A leucine on a β-strand, flanked in sequence by a tyrosine and another leucine, lies in the middle of the site considered here. The target is a family 2 glycosyl transferase from Gimesia, and the binder is a nanobody of 124 residues. Nothing is measured in a laboratory: the structures are predicted, and each outcome is a computed judgement of the modelled interface.

Target sequence: MKELCIIVVSWNRPHFLQQTLASIQLKREGLETETYVVDNGSDQDTQTVIRNTDWLTGYLLLDRNYGINAALERILPVDYVNRFSHILISDADMVYQRPFSLAINLLRHYSNFGAVSYQHSPEHIALGEFEDGPETWQRKQSERGCSLILETTRLEQMRPLPIDNLKDFDWWVCRDSPHSLQSRGEQIAVLPGGAHHLGWRNGDSTWQTSETPEFESYKR

Starting nanobody: QVQLVETGGGLVQPGGSLRLSCTASGFTISDYYMNWVRQAPGKGLEWLSLIEKGTDETSYADSVKGRFTISRDNAKNTLYLQMNSLQPDDTAVYFCARSDFPMYGFIGRGLDHWGQGTQVTVSS

Backbone model:
């Protein structure tokens, strides 16, 4: 069983994607991993970055932006629960600053956390701080879905994901699924400074709507 | 009814060749991305090859590149896998599968219909 399945959801922004993939290649060091990209109907420059990233385990090129839930439902490897202990779901504009082993070790050590985020968003209020090793973490009820690490069995309990765009992925995981973190009395552990969020400005995402989206959940 | 039926498997000596066929019914094969996948005894599924809809461009896993050739005959609604230079570790059940989108290098949930598989055994 490998430790980490890494899935990057991509939509346009080839330079952000390139930096994200480079940081993932570095911060997965020391783990048994596979890395996948699902592309939500990007321009040719973005698809070229994906095709030229020869260390990827696999990738999927969609014909338009279907939102994150539908993209994830298509890219998830068959039998991923038996092949990996943990999974990272990442946006394509995150430059990771800390090893992913920190998240895996935290989830193994603490039973009260159902997921880890390397993104800190001020609109998701911290309930407290705690120390684990050299790092200070925050406890939260929810966080943006830009960078979520959780056990594969946990994600599987929340599938199928709501592909009709009625529920955002981060709220599905944290609150809205019948098997959500909140339904299980679990919290999310947040590592402030775990990643530099390139598509983040003035406390908000800089994503733009696809020209032909049927689904808007990717854009939070 | 969407169906995929593989044929052409069998016993072959190392270094030999086989051609697998996958006949589709209930849909037009050229409207989809068509894949070959295999499962060796006691192992997981391995993606082998893809042929693109519309352009007939092909992609291969490194393990079979240069030895295997995917093709299709749209008039017969049939997908093919020509396998050359077969070795004992090519022994597996071989499946064809379809998807709406191109999948490179992995087995994802986007593969929505599968054949029953055909056994290939490479043994002296």
């Amino acid at each position: 069983m490998k430790e980490l399945c890494i899935i990057v959801v991509s939509w346009n922004r080839p330079h952000f994607l390139q930096q994200t993939l480079a940081s993932i290649q570095l911060k997965r060091e020391g783990l048994e991993t596979e890395t996948y990209v699902v592309d939500n109907g990007s321009d040719q420059d973005t698809q070229t970055v994906i095709r030229n990233t020869d260390w990827l385990t696999g990738y999927l090129l969609l014909d338009r932006n279907y939102g994150i839930n539908a993209a994830l439902e298509r890219i998830l490897p068959v039998d991923y629960v038996n092949r990996f202990s943990h999974i990272l779901i990442s946006d394509a504009d995150m430059v990771y600053q800390r090893p992913f082993s920190l998240a895996i070790n935290l989830l193994r050590h603490y039973s009260n956390f159902g997921a880890v985020s390397y993104q800190h968003s001020p609109e998701h209020i911290a309930l407290g701080e705690f120390e684990d090793g050299p790092e200070t973490w925050q406890r939260k009820q929810s966080e943006r879905g830009c960078s979520l690490i959780l056990e594969t069995t946990r994600l599987e309990q929340m599938r199928p994901l709501p592909i009709d765009n009625l529920k955002d992925f981060d709220w599905w995981v944290c609150r809205d699924s019948p098997h959500s973190l909140q339904s299980r009395g679990e919290q999310i552990a947040v590592l402030p400074g775990g990643a530099h969020h390139l598509g983040w400005r003035n406390g908000d995402s800089t994503w733009q709507t696809s020209e032909t989206p049927e689904f808007e959940s990717y854009k939070r | 009814q969407v169906q995929l039926v593989e044929t052409g498997g069998g016993l072959v000596q190392p270094g030999g060749s086989l051609r697998l066929s996958c006949t589709a019914s209930g849909f037009t094969i050229s409207d989809y991305y068509m894949n070959w996948v295999r499962q060796a005894p006691g192992k997981g599924l391995e993606w082998l090859s893809l042929i693109e809809k519309g352009t007939d461009e092909t992609s291969y896993a490194d393990s079979v590149k240069g030895r295997f050739t995917i093709s299709r005959d749209n008039a017969k609604n049939t997908l093919y896998l020509q396998m050359n230079s077969l070795q004992p570790d090519d022994t597996a059940v071989y499946f064809c599968a379809r998807s709406d989108f191109p999948m490179y290098g992995f087995i994802g949930r986007g593969l929505d219909h599968w054949g029953q598989g055909t056994q290939v055994t490479v043994s002296s």

Numbering runs sequentially along each chain and follows no antibody scheme. Every residue numbered from 100 to 110 below belongs to the nanobody's CDR3 loop.

In the starting design, CDR3 lies along the strand bearing that central leucine, target Leu60. Pro102 and Tyr104 form backbone-to-backbone hydrogen bonds with target Leu61 and Tyr59, respectively, and Ile107 does the same with target Val78 in a nearby loop. Phe101 rests against target Leu62, Asp63, Tyr66 and Arg74, and Met103 against target Leu60. Phe106 covers a hydrophobic patch around target Tyr36, Leu60 and the helix residue Ile75. This design is the current lead at the outset, and each candidate is built from, and compared with, the lead of the moment.

The first candidate combines p.Phe106Leu and p.Gly110Gln, and it ranks far higher than the start. Leu106 still covers target Tyr36, Leu60 and Ile75, though it no longer reaches Gly58 and Tyr59. Gly110 only grazed target Arg74, whereas Gln110 lies against target Leu60. Elsewhere, Phe101 leaves target Tyr66, and Arg109 loses its salt bridge to target Glu156 and its contact with the like-charged target Arg159. Giving position 110 a side chain that helps bury the central leucine is a plausible source of the gain, but neither replacement is tested alone. Both are carried forward.

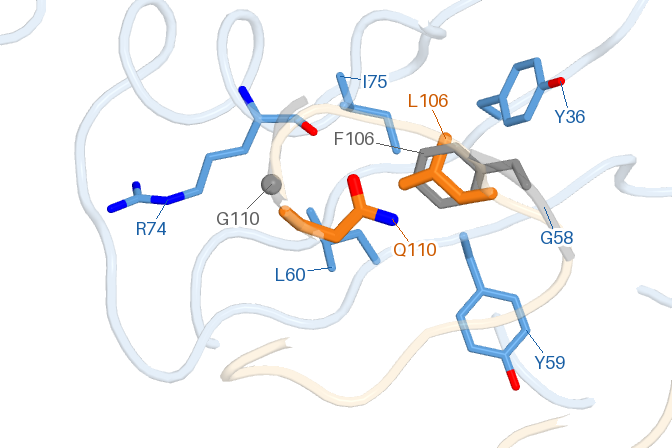
Replacements p.Phe106Leu and p.Gly110Gln, with old side chains in gray, new ones in orange, and target residues including Tyr36, Leu60, Arg74 and Ile75 in blue. Here and below, any dashes link polar atoms that lie close in one sampled model; the discussion ignores those that don't recur across predictions.

With p.Tyr104Lys and p.Leu106Phe, computed binding goes up. Lys104 keeps the backbone bond and the packing with target Tyr59, as its long aliphatic stem can lie against a ring. The restored Phe106 touches target Tyr36, Leu60 and Ile75, just as leucine did. A larger ring may fill this patch better, but the unchanged contacts do not explain the gain. The current lead now carries Lys104, Phe106 and Gln110.

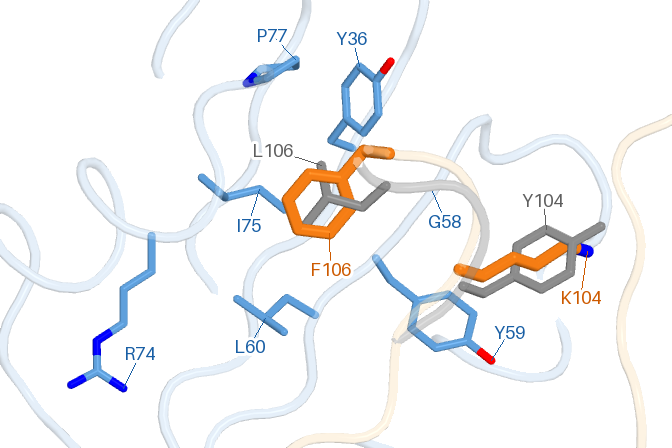
Replacements p.Leu106Phe and p.Tyr104Lys beside target Tyr36, Tyr59, Leu60 and Ile75.

A candidate bearing p.Phe101Ile, p.Gly105Ala and p.Phe106Tyr scores far below the current lead. It cannot be placed reliably on the target, so only the old contacts offer clues. In the lead, Phe101 covers target Leu60, Leu62 and Asp63, while Gly105 skims target Tyr36, Thr57 and Gly58. Losing a ring, restricting a flexible glycine or bringing a hydroxyl onto the hydrophobic patch could each be costly.

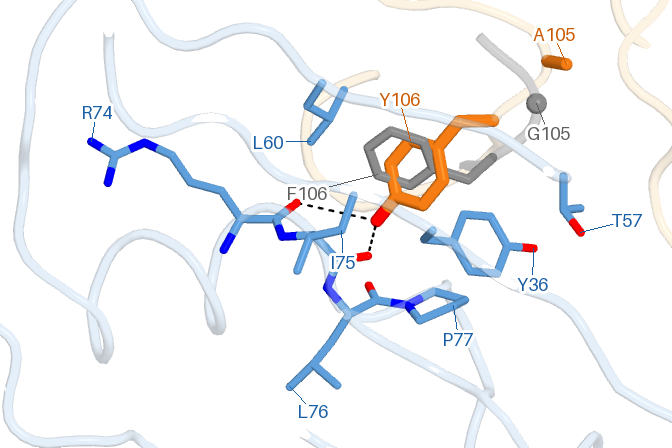
Replacements p.Phe106Tyr and p.Gly105Ala near target Tyr36, Thr57, Leu60 and Ile75.

The pair p.Phe101Arg and p.Pro102Ile is predicted to bind more weakly. Arg101 forms a salt bridge with target Asp63 and a hydrogen bond to target Tyr66, and nanobody Asp100 gains a salt bridge to target Arg74. However, Arg101 gives up the contact with target Leu60 and brings its positive charge close to that same arginine. Ile102 preserves proline's contacts with target Leu61. New polar bonds must repay the cost of shedding water, and here they may not offset the lost packing and the repulsion.

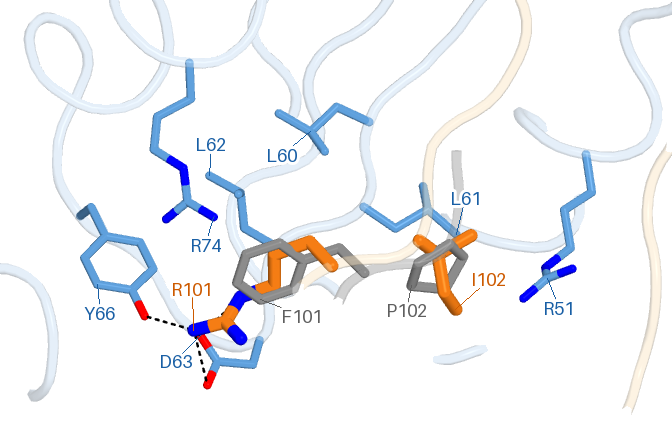
Replacements p.Phe101Arg and p.Pro102Ile with target Leu60, Leu61, Asp63, Tyr66 and Arg74.

Combining p.Phe106Leu with p.Arg109His sends computed binding sharply down, and no dependable binding geometry emerges. In the current lead, Arg109 lies against target Arg74, a contact that the shorter histidine may not reproduce. Leu106 served in an earlier lead, which casts suspicion on His109, although that earlier design also had tyrosine at position 104.

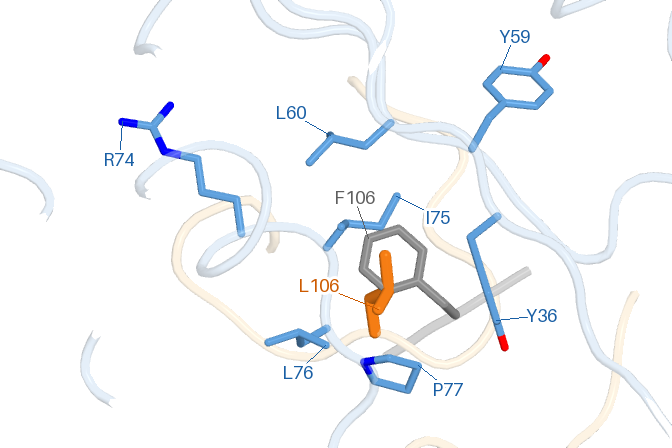
Replacement p.Phe106Leu among target Tyr36, Tyr59, Leu60 and Ile75.

The candidate with p.Met103Ile and p.Gly105Thr comes out far behind in the prediction, its position on the target uncertain. Both old residues make only glancing contact, Met103 with target Tyr59 and Leu60, so lost packing explains little. Isoleucine and threonine both branch next to the backbone, and they may disturb the shape that lets the loop follow the target strand.

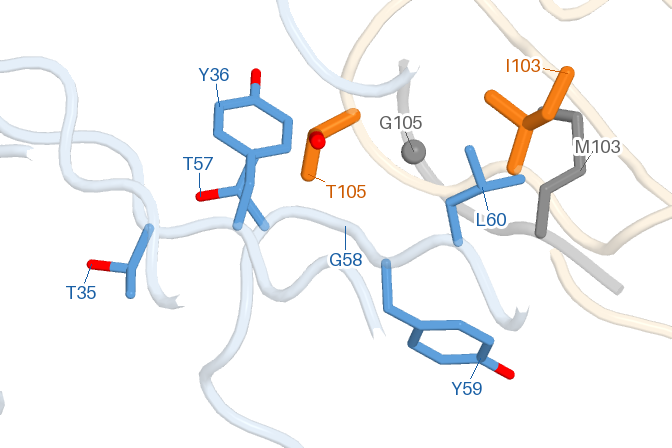
Replacements p.Gly105Thr and p.Met103Ile, laid onto the earlier design's pose, near target Tyr36, Thr57, Tyr59 and Leu60.

Replacements p.Met103Val and p.Gly108His together rank far lower. Val103 stays as loosely engaged as methionine, and His108 settles against target Val78, which glycine only brushed. Lys104 gains contacts with target Leu56 and Gly58, and Ile107 with target Ile75. Phe106, however, comes away from target Tyr36, Leu60 and Ile75. The loop appears to rearrange at the expense of a hydrophobic anchor, which shows why unchanged residues also need checking.

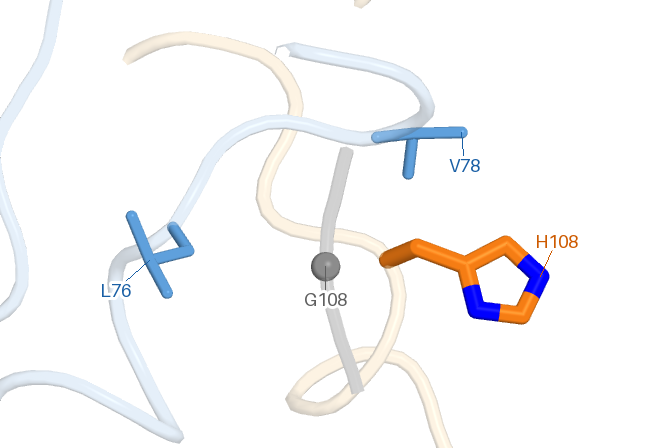
Replacement p.Gly108His next to target Leu76 and Val78.

When p.Lys104Tyr accompanies p.Gln110Ala, predicted binding is much weaker. Tyr104 keeps the backbone bond to target Tyr59 and adds packing against target Leu61, while Ala110 still touches target Leu60. Phe101 shifts from that leucine toward target Tyr66 and Arg74, and Met103 moves onto the leucine. These contacts do not clearly account for so large a drop. The result fits a preference for lysine at position 104, without isolating it.

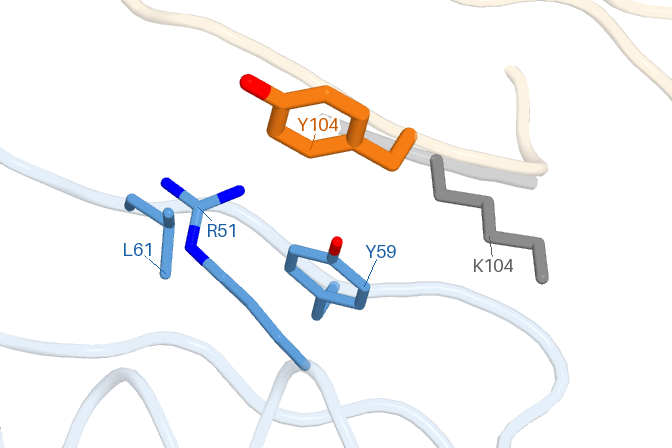
Replacement p.Lys104Tyr beside target Arg51, Tyr59 and Leu61.

Next come p.Phe106Asn and p.Ile107Trp, which score far below the current lead and yield no trustworthy complex. Asparagine is small and polar, a poor chemical match for target Tyr36, Leu60 and Ile75. Tryptophan adds considerable bulk where Ile107 both packs against target Val78 and bonds to its backbone. Either change could unseat this part of the loop.

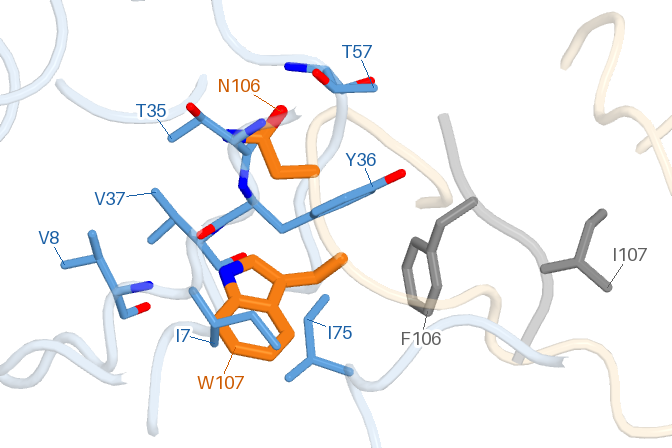
Replacements p.Phe106Asn and p.Ile107Trp, superimposed on the earlier design's pose, with target Tyr36, Thr57 and Ile75.

A candidate carrying p.Met103Phe, p.Arg109Lys and p.Gln110Tyr ranks far lower, and its docking is unresolved. In the current lead, Met103 and Gln110 are both near target Leu60, so aromatic rings at both positions may crowd it. Lys109 keeps the positive charge but lacks arginine's flat guanidinium group, which may matter beside target Arg74.

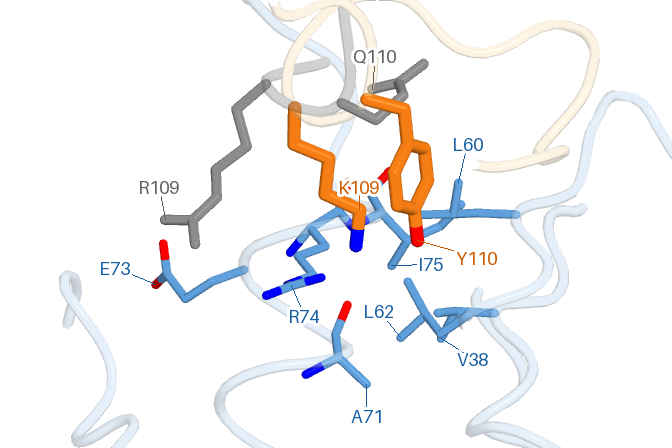
Replacements p.Arg109Lys and p.Gln110Tyr, laid onto the earlier design's pose, near target Leu60, Glu73, Arg74 and Ile75.

With p.Pro102Ile and p.Lys104Asn, computed binding falls steeply, leaving no reliable new contacts to inspect. These positions normally pair with the backbone of target Leu61 and Tyr59. Ile102 kept its pairing in an earlier candidate, so the short, polar Asn104, or the combination, may be what unsettles it here.

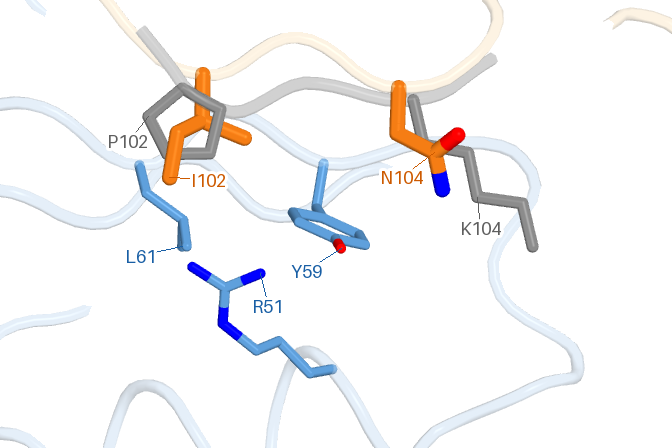
Replacements p.Pro102Ile and p.Lys104Asn alongside target Arg51, Tyr59 and Leu61.

Pairing p.Phe101Leu with p.Gly105Glu puts the candidate far behind in the prediction, without a well-defined placement. Leucine remains hydrophobic but lacks the broad face that Phe101 presents to target Leu60, Leu62 and Asp63. Glutamate adds bulk and charge where glycine passes close to target Tyr36, Thr57 and Gly58, and there may be little room for it.

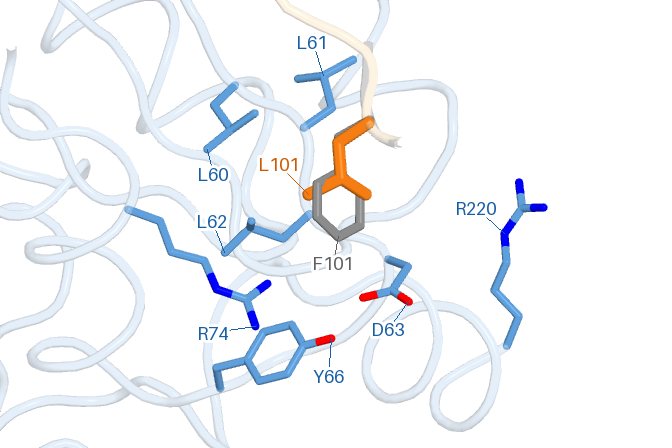
Replacement p.Phe101Leu among target Leu60, Leu62, Asp63, Tyr66 and Arg74.

The set p.Phe101Ile, p.Lys104Thr and p.Arg109Gln is predicted to bind much more weakly, and the modelled complex is too uncertain to read. It shortens side chains that lie against target Leu62, Tyr59 and Arg74, respectively, and removes positive charge from the loop. Any or all of these changes could contribute.

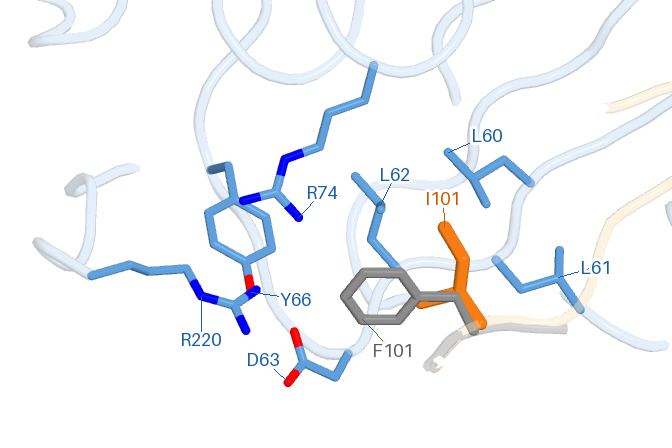
Replacement p.Phe101Ile, overlaid on the earlier design's pose, with target Leu60, Leu62, Asp63 and Tyr66.

With p.Met103Val, p.Phe106Leu and p.Gln110Tyr, the candidate scores far below the current lead and finds no convincing fit. All the original residues border target Leu60, so the packing around it is probably disrupted. Val103 and Tyr110 have each appeared in another low-ranking candidate, though never alone.

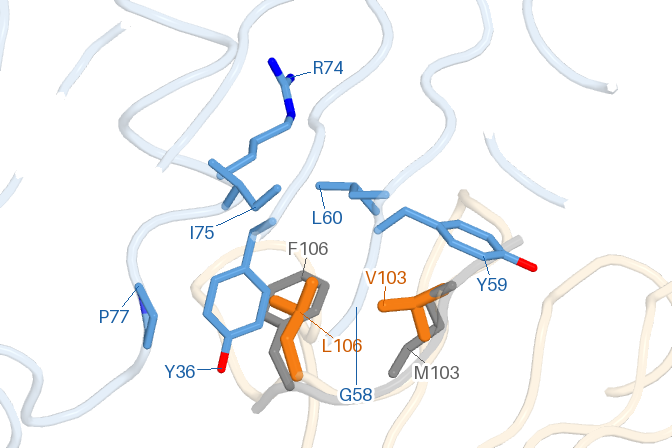
Replacements p.Phe106Leu and p.Met103Val near target Tyr36, Tyr59, Leu60 and Ile75.

A candidate combining p.Asp56Ser, p.Pro102Ala and p.Gln110Ala comes out ahead in the prediction. Nanobody position 56, in CDR2, has no consistent target contact before or after. Ala102 keeps the backbone bond and packing with target Leu61, Ala110 stays against target Leu60, and Phe106 now also reaches target Tyr59. Smaller side chains may let the loop settle more closely, though no single replacement can take the credit. Ala110 also appeared in a much lower-ranking candidate with Tyr104, so a replacement should not be judged from one combination. All three are carried into the new lead.

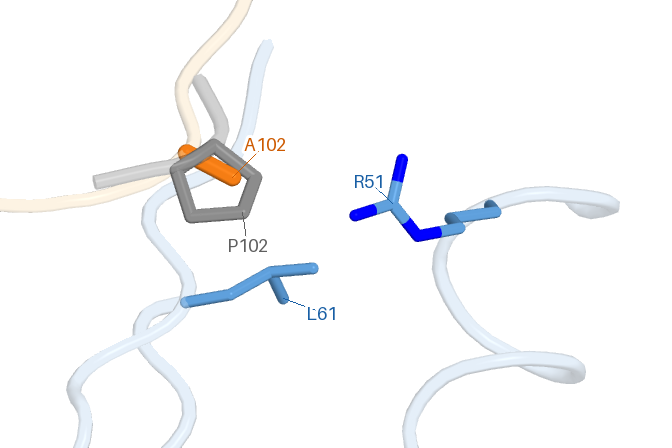
Replacement p.Pro102Ala beside target Arg51 and Leu61.

On this new background, p.Phe101Lys and p.Ala102Asp rank far lower, with no dependable model of the bound state. In the current lead, Phe101 spreads across target Leu60, Leu62, Asp63, Tyr66 and Arg74, and Ala102 touches target Leu61. Both replacements put charges next to leucines, where burial is likely to be costly.

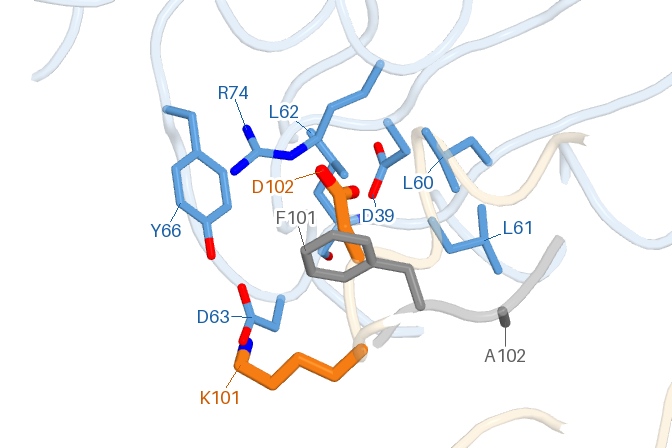
Replacements p.Phe101Lys and p.Ala102Asp, laid onto the earlier design's pose, near target Leu60, Leu61, Leu62 and Asp63.

Introducing p.Ala102Tyr and p.Ala110Leu drives computed binding far down. Tyr102 retains the contacts with target Leu61 and adds a hydrogen bond and packing with target Tyr59. Leu110 reaches target Arg74 as well as Leu60. Meanwhile, Phe101 loses target Leu60 and Phe106 loses target Tyr59. The larger side chains seem to gain their contacts by displacing the phenylalanines, and the current lead stands.

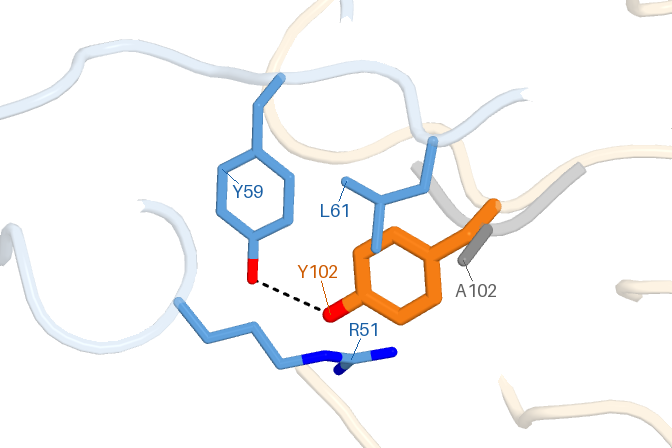
Replacement p.Ala102Tyr beside target Arg51, Tyr59 and Leu61.

The best design overall is the candidate that introduces p.Asp56Ser, p.Pro102Ala and p.Gln110Ala. Relative to the start, it carries p.Asp56Ser, p.Pro102Ala, p.Tyr104Lys and p.Gly110Ala. It ranks far higher than the start, and its interface is predicted with confidence. Beyond the strand pairing and hydrophobic packing, nanobody Glu52 in CDR2 forms a salt bridge with target Arg51. Arg109 forms another with target Glu73, although it sits near the like-charged target Arg159.

Final nanobody: QVQLVETGGGLVQPGGSLRLSCTASGFTISDYYMNWVRQAPGKGLEWLSLIEKGTSETSYADSVKGRFTISRDNAKNTLYLQMNSLQPDDTAVYFCARSDFAMKGFIGRALDHWGQGTQVTVSS

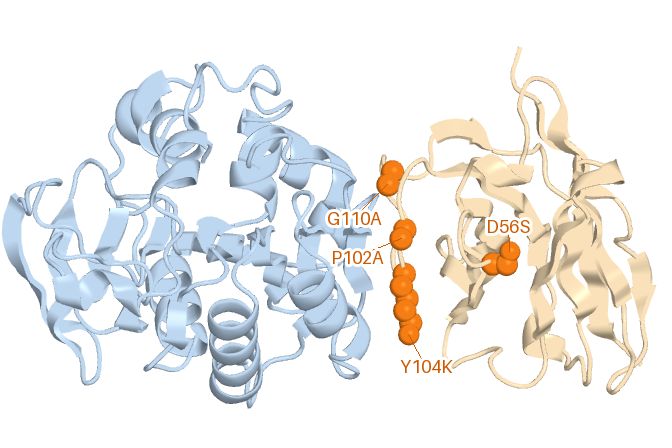
The whole final complex, with the target in pale blue, the nanobody in pale orange and side chains that differ from the start as orange spheres.

For this target, the predictions favor a CDR3 whose backbone pairs with target Leu61, Tyr59 and Val78 through positions 102, 104 and 107. The preferred side chains there are a compact alanine or proline at 102, a long lysine at 104 and the original hydrophobic isoleucine at 107. Phenylalanines at 101 and 106 carry the packing around target Leu60. Every candidate that replaces Phe101 ranks lower, while position 106 accepts leucine in one setting. Position 110 does best with a modest side chain, alanine or glutamine, against the same target leucine. The highest-ranking designs also keep Met103, Gly105 and Gly108, perhaps for loop shape, along with Arg109.

The predictions disfavor designs with charges at 101 or 102, polar groups at 106, any side chain tried at 105, or added bulk such as tyrosine at 102, tryptophan at 107 and tyrosine or leucine at 110. Because replacements always come in groups, these preferences are inferences. The recurring pattern is that extra contacts do not raise computed binding when they draw either phenylalanine away from target Leu60.